The target is a DUF503 domain-containing protein from a SAR202 cluster bacterium.

Target sequence: MSESTNMHVGTCKIKLFLPMNLNLKGKRRIVKSLSEQIRSRFNVSVSEIENNELWKIATIGIAIISNKIIVLNQTFDQIFSFIESSNHDLNIISHDIEIIS

Starting nanobody, numbered sequentially along the chain: QVQLQESGGGLVQAGGSLRLSCTYSGQIDRIWALGWFRQAPGKERETVATIQRRSGKTQYADAVKGRFTISRDNAKDTVYLEMNSLKPEDTAVYYCASLDTLPGGGDEFNWGQGTQVTVSS

Predicted structure:
């Protein structure tokens, strides 16, 4: 008989619009900077996760673990707010949150 | 799919003004941004201005800030580019584009045919 665990993994894919970015090098710089800012403020894992040929579009993935689903969603909302407030030359197109329990 | 058609290009003297129009039709519910792009001979296509469909947030290339204005009329499914204080360096083919999310989760640009803008000195 196994005990249930209170382990929840939240993942979020965030699609970003970089309308003024000109090339792959610029996209890599923007994504690296954003990822470092997110990691410095939040206890999360962050990586660019889709090979998008459109250099004006980037997708980052974020993973969080918690014993409470509400904490996962609250952290994602804080990350969205951080991105919107801190980065004038990029915009969130969409996001997709999944909870794995 | 989205179809886009530009109009309003032409020949104008430096310092003059033009207004470009772009009507869009088809599966427009997937559009999340509209924009104007331009391409001069021998150069790569560049972003001029964009407008996000839902928020209305606009962004402009540095070269056109304060001179160009992007706007839209939702009743007419039309996006505009008002170009003032035109310079010879603004000479290019101007393209309207939509940025759409595909059903499979990818994204694509849909392009109009382009309209020529020529600014003489």

All structures here, and all gains, losses and ties in affinity, are computed rather than measured.

## Design 1: CDR1 and CDR2

Binder A33 grazes target F17, and binder K57 packs against and hydrogen-bonds to target N91. After A33->G + K57->E, predicted affinity is lower. G33 has no steady contact and E57 only brushes N91, so the lost hydrogen bond may contribute. The starting nanobody remains the working design.

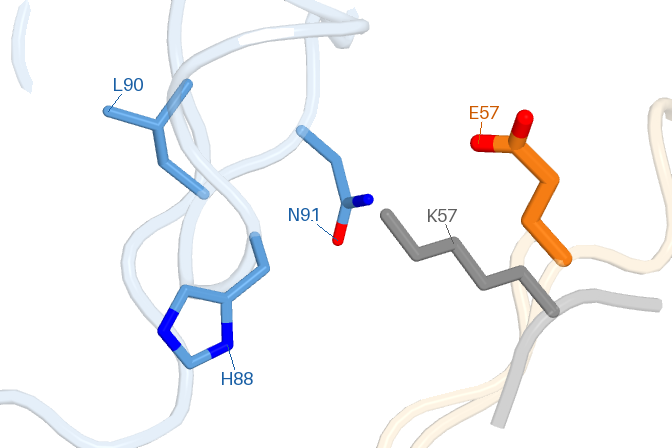
K57->E near target H88, L90 and N91, with the old side chain gray, the new one orange and target residues blue. Dashes in these pictures mark polar contacts in a single prediction; a bond that most other predictions lack is treated as absent in the text.

## Design 2: Two threonines

Binder T50 rests on target F17, while binder T101 hardly reaches target K15. With T50->S + T101->H, affinity is expected to decrease. No reliable pose emerges. Serine lacks a methyl group that may help cover F17, but the histidine could equally be responsible.

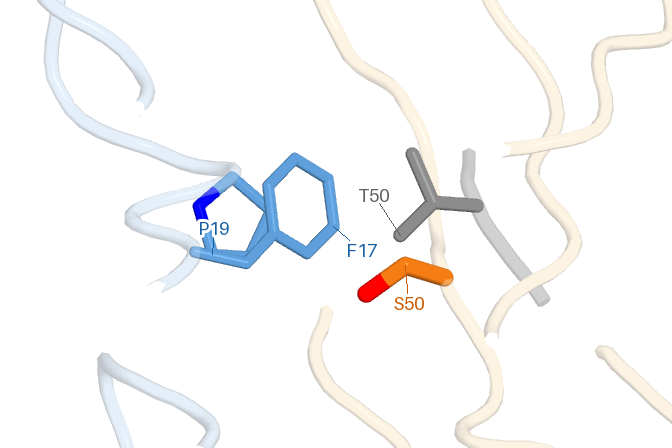
T50->S near target F17 and P19.

## Design 3: The end of CDR3

Binder D107 forms a salt bridge with target K15 and packs against both K15 and I57; binder F109 lies on target L54. The D107->R + F109->W variant is predicted to bind far worse. Its placement is uncertain. Arginine may be repelled by K15, and tryptophan may be too bulky.

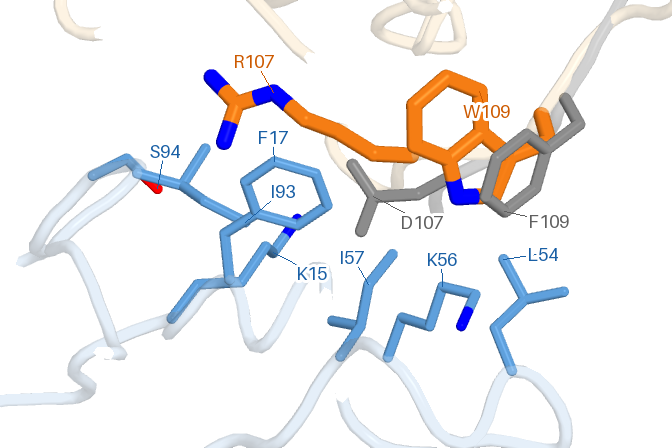
D107->R + F109->W laid onto the earlier pose, near target K15, L54 and I57.

## Design 4: Around target F17

Binder W32 and L99 both contact target F17, and W32 also meets target I93. As a result of W32->M + L99->F, predicted affinity falls sharply. There is no dependable pose. The hydrophobic patch may need particular shapes, since both replacements are still nonpolar.

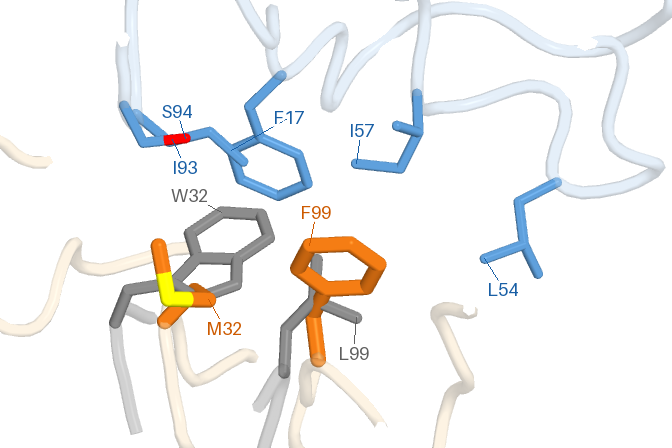
W32->M + L99->F near target F17, I57 and I93.

## Design 5: Beside target K15

Binder G105 hydrogen-bonds to target K15 through its backbone, and binder D107 supplies the salt bridge. Set against the working design, G105->L + D107->S comes out about even in predicted affinity. L105 keeps the backbone bond and adds packing on target K13, S94, H95 and D96, while S107 makes only glancing contacts. New packing plausibly offsets the lost charge pair. Neither edit is carried forward.

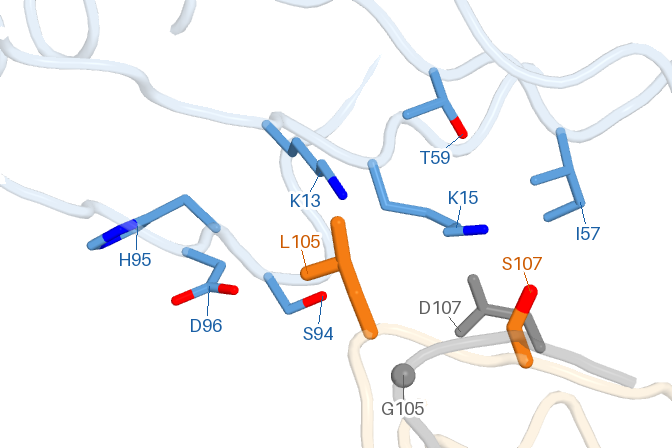
G105->L + D107->S near target K13, K15 and H95, with the old binder laid onto the new pose.

## Design 6: Position 109

Binder F109 sits against target L54. After F109->Y, computed affinity is lower. The pose is uncertain, but this single edit isolates the cost of one hydroxyl group. A polar tip probably fits poorly against this nonpolar contact.

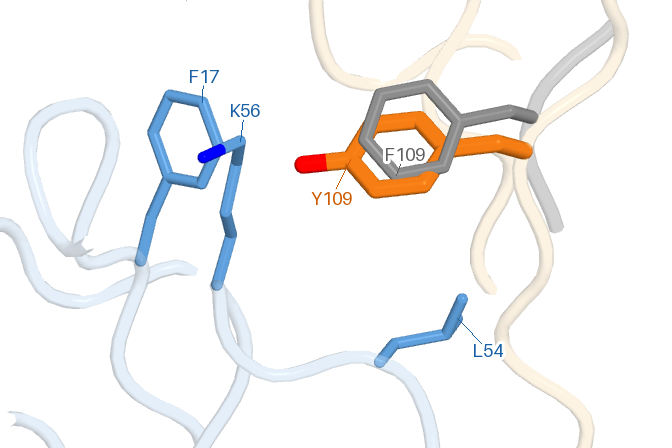
F109->Y near target F17, L54 and K56.

## Design 7: Positions 105 and 109

Binder G105 offers its backbone to target K15, and binder F109 contacts target L54. With G105->D + F109->L, affinity is expected to stay put. L109 still meets L54, suggesting that a ring is optional there. D105 has no steady contact, and binder K57 and Q59 lose their hydrogen bonds to target N91. Binder F37 gains target K56, but the contacts do not clearly explain the tie. The working design is unchanged.

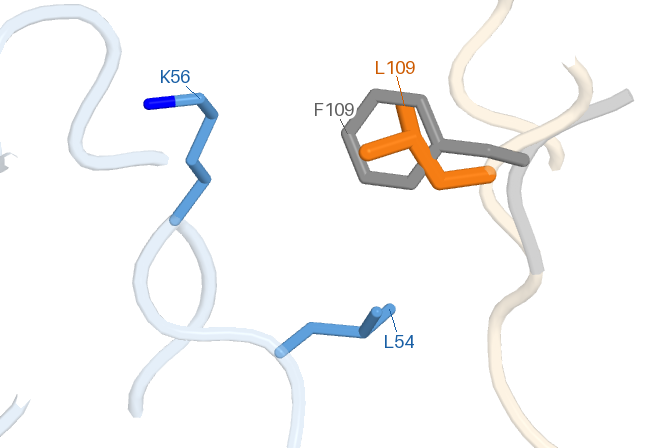
F109->L near target L54 and K56.

## Design 8: Positions 59 and 99

Binder Q59 packs on target P19 and hydrogen-bonds to target N91 and the H88 backbone; binder L99 touches target F17. The Q59->R + L99->R variant is predicted to bind worse. The nanobody adopts a different pose, with R59 bonding to the backbone of target N87, and R99 to that of target P19 and N21. These bonds apparently cannot replace the original arrangement, including leucine against F17.

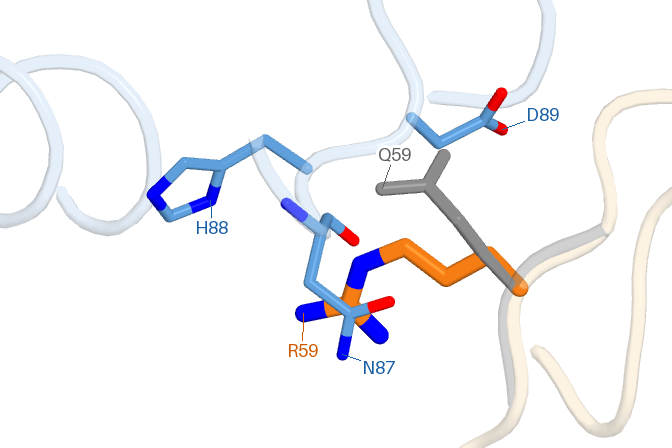
Q59->R near target N87, H88 and D89, with the old binder laid onto the new pose.

## Design 9: Position 107

Binder D107 pairs with target K15 and touches target I57. As a result of D107->E, predicted affinity increases. E107 keeps the salt bridge but leaves I57, and binder F109 picks up target K56. The extra methylene may let the charges meet more comfortably, though the contacts alone do not establish this. The variant becomes the working design.

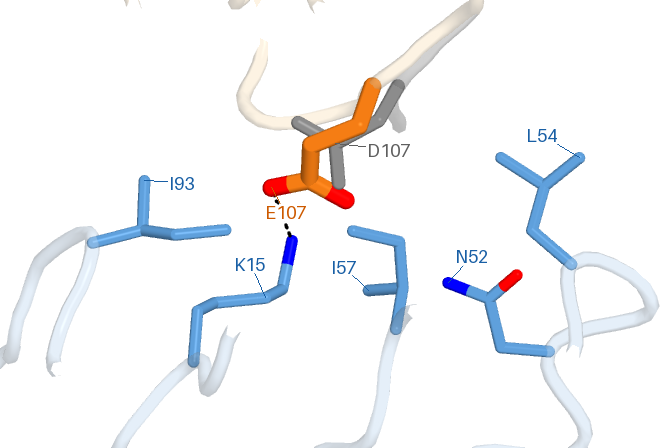
D107->E near target K15, I57 and I93.

## Design 10: Positions 32 and 107

Binder W32 now covers target F17, I92 and I93, while binder E107 pairs with target K15. Set against the working design, W32->L + E107->Q comes out far behind in predicted affinity. No trustworthy pose is found. An aromatic ring and a charge vanish together, and either loss could matter.

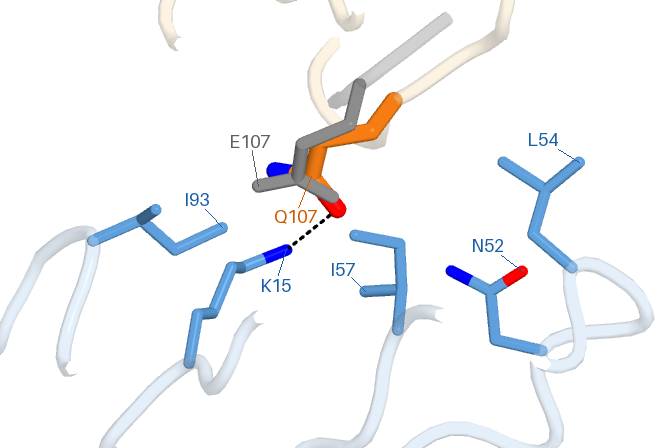
E107->Q near target K15, I57 and I93.

## Design 11: Positions 33 and 50

Binder A33 has no steady contact here, and binder T50 lies against target F17. After A33->L + T50->H, predicted affinity is much lower. The complex cannot be placed with confidence. Both side chains grow, so crowding near F17 is a possible cause.

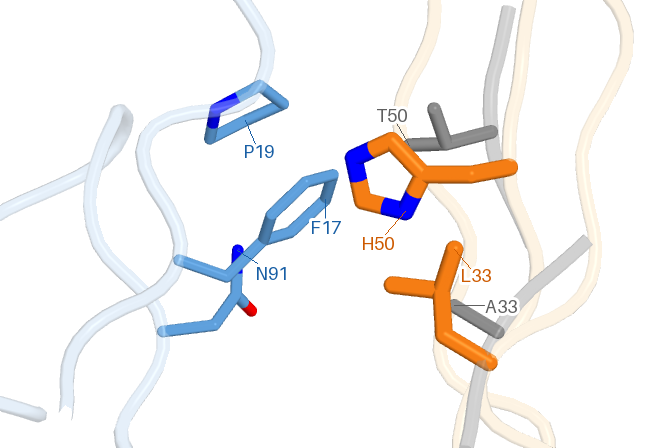
A33->L + T50->H near target F17, P19 and N91.

## Design 12: Positions 99 and 108

Binder L99 packs against target F17 and I57, whereas binder E108 only skims target L54. With L99->E + E108->L, affinity is expected to drop steeply. The pose is unresolved. Burying a carboxylate between two nonpolar side chains would be costly, although the edit at 108 may contribute.

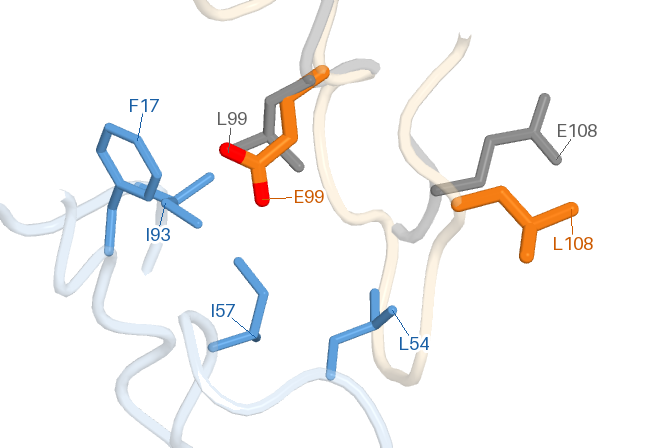
L99->E + E108->L laid onto the earlier pose, near target F17, L54 and I57.

## Design 13: Prolines in CDR3

Binder G105 makes its backbone bond to target K15, and binder E108 grazes target L54. The G105->P + E108->P variant is predicted to bind worse. P108 packs on target L54 and I57, but the bond from 105 and the salt bridge from binder E107 both disappear. Proline restricts the backbone and lacks an amide hydrogen, so the loop probably can no longer present itself to K15.

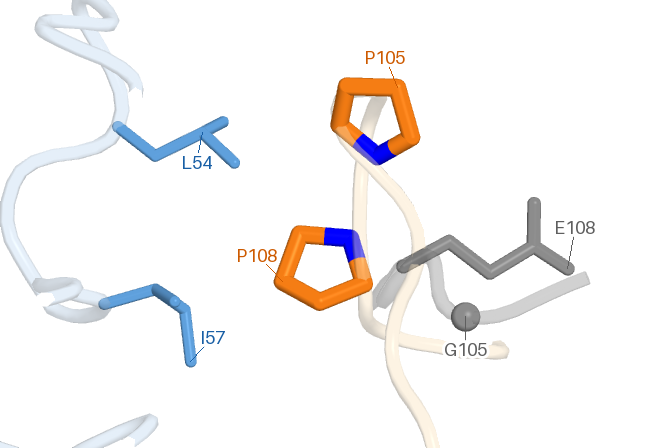
G105->P + E108->P near target L54 and I57.

## Design 14: Positions 105 and 107

Binder G105 and E107 hold target K15 by a backbone bond and a salt bridge, respectively. As a result of G105->F + E107->V, predicted affinity increases. F105 retains the backbone bond and spreads over target K13 to K15 and S94 to D96. V107 packs on target K15, I57 and I93, and binder F109 trades target K56 for I57. Broad packing across these strands apparently outweighs the salt bridge, though neither edit is tested alone. Both enter the working design.

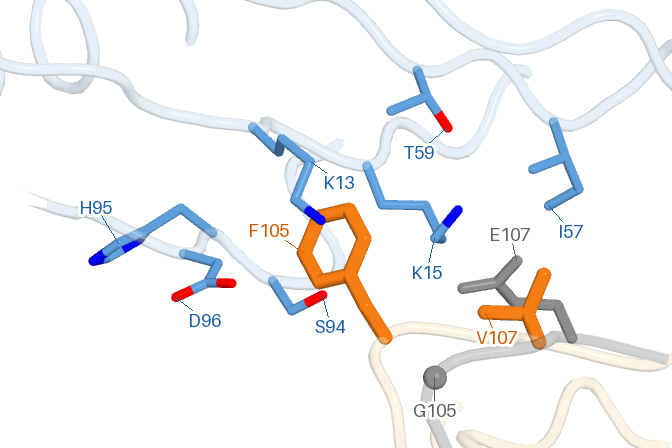
G105->F + E107->V near target K13, K15, I57 and H95.

## Design 15: Positions 99 and 101

Binder L99 contacts target F17 and I57, and binder T101 just reaches target I93. Set against the working design, L99->Y + T101->S comes out far behind in computed affinity. No convincing pose results. As with phenylalanine in design 4, a ring at 99 may not fit, although each comes with a second edit.

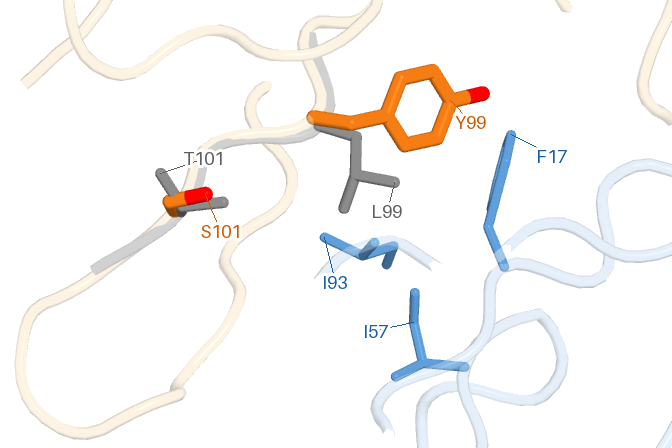
L99->Y + T101->S laid onto the earlier pose, near target F17, I57 and I93.

## Design 16: Positions 32 and 52

Binder W32 packs on target F17 and I93, and binder Q52 hydrogen-bonds to target N91. After W32->F + Q52->I, predicted affinity is higher. F32 touches target F17, N91, I92 and I93, while I52 gives up the hydrogen bond and packs on F17 and N91. Binder A33 now settles on F17, and binder K57 bonds to the target H88 backbone. Together, the smaller ring and the nonpolar branch probably enclose F17 more snugly. Both join the working design.

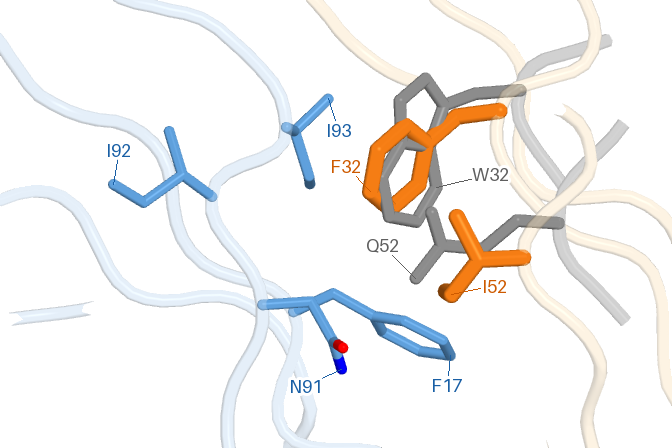
W32->F + Q52->I near target F17, N91, I92 and I93.

## Design 17: Positions 52 and 107

Binder I52 contacts target F17 and N91; binder V107 contacts target K15, I57 and I93. With I52->V + V107->Q, affinity is expected to decrease greatly. The shorter V52 no longer reaches F17. Q107 hydrogen-bonds to K15 but leaves I57, as does binder F109, and binder F105 loses target I14 and T59. One new hydrogen bond seems a poor exchange for packing in both regions.

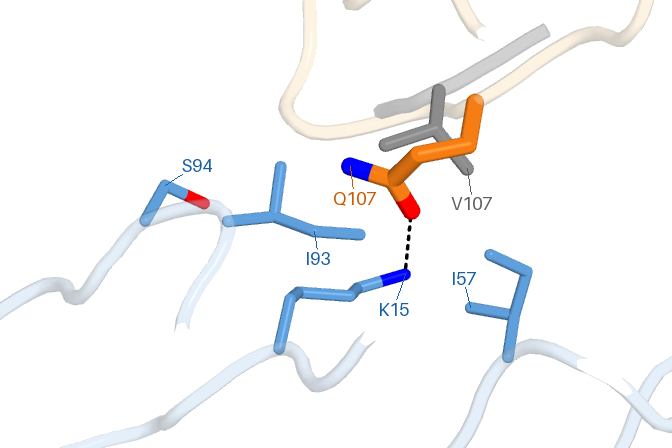
V107->Q near target K15, I57 and I93.

## What the predictions favor

Design 16 is the best overall, with a confidently modelled interface and far higher predicted affinity than the start. It carries W32->F + Q52->I + G105->F + D107->V.

Final sequence: QVQLQESGGGLVQAGGSLRLSCTYSGQIDRIFALGWFRQAPGKERETVATIIRRSGKTQYADAVKGRFTISRDNAKDTVYLEMNSLKPEDTAVYYCASLDTLPGFGVEFNWGQGTQVTVSS

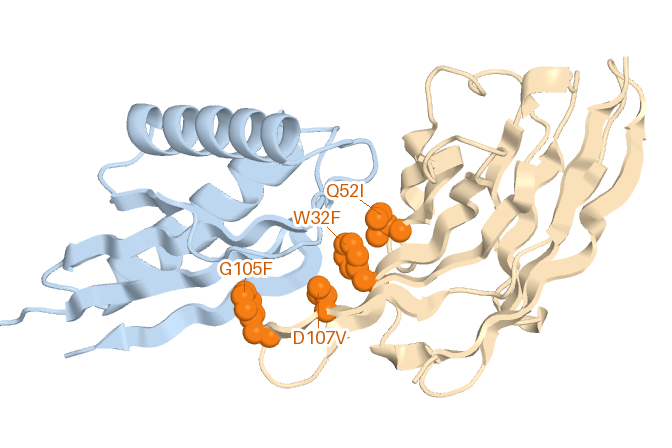
The final complex, with the target pale blue, the binder pale orange and side chains that differ from the start as orange spheres.

The predictions favor close nonpolar packing around target F17, I57 and I93. On the binder, this means a ring at 32, best as phenylalanine, with isoleucine at 52, leucine at 99, and the compact A33 and T50. Position 109 suits phenylalanine, and perhaps leucine.

Near target K15, they favor a large hydrophobic side chain at binder 105 lying across the target strands, paired with valine at 107. While 105 is glycine, glutamate at 107 improves on aspartate. The polar contacts worth preserving run from binder K57 and Q59 to target N91, and from framework T47 to target K56 and the P19 backbone, though T47 is never varied.

The predictions disfavor tyrosine at binder 109. Judging from paired edits, and so with less certainty, they also disfavor rings or charges at 99, loss of the ring at 32, added bulk at 33 and 50, arginine or glutamine at 107, and prolines at 105 and 108.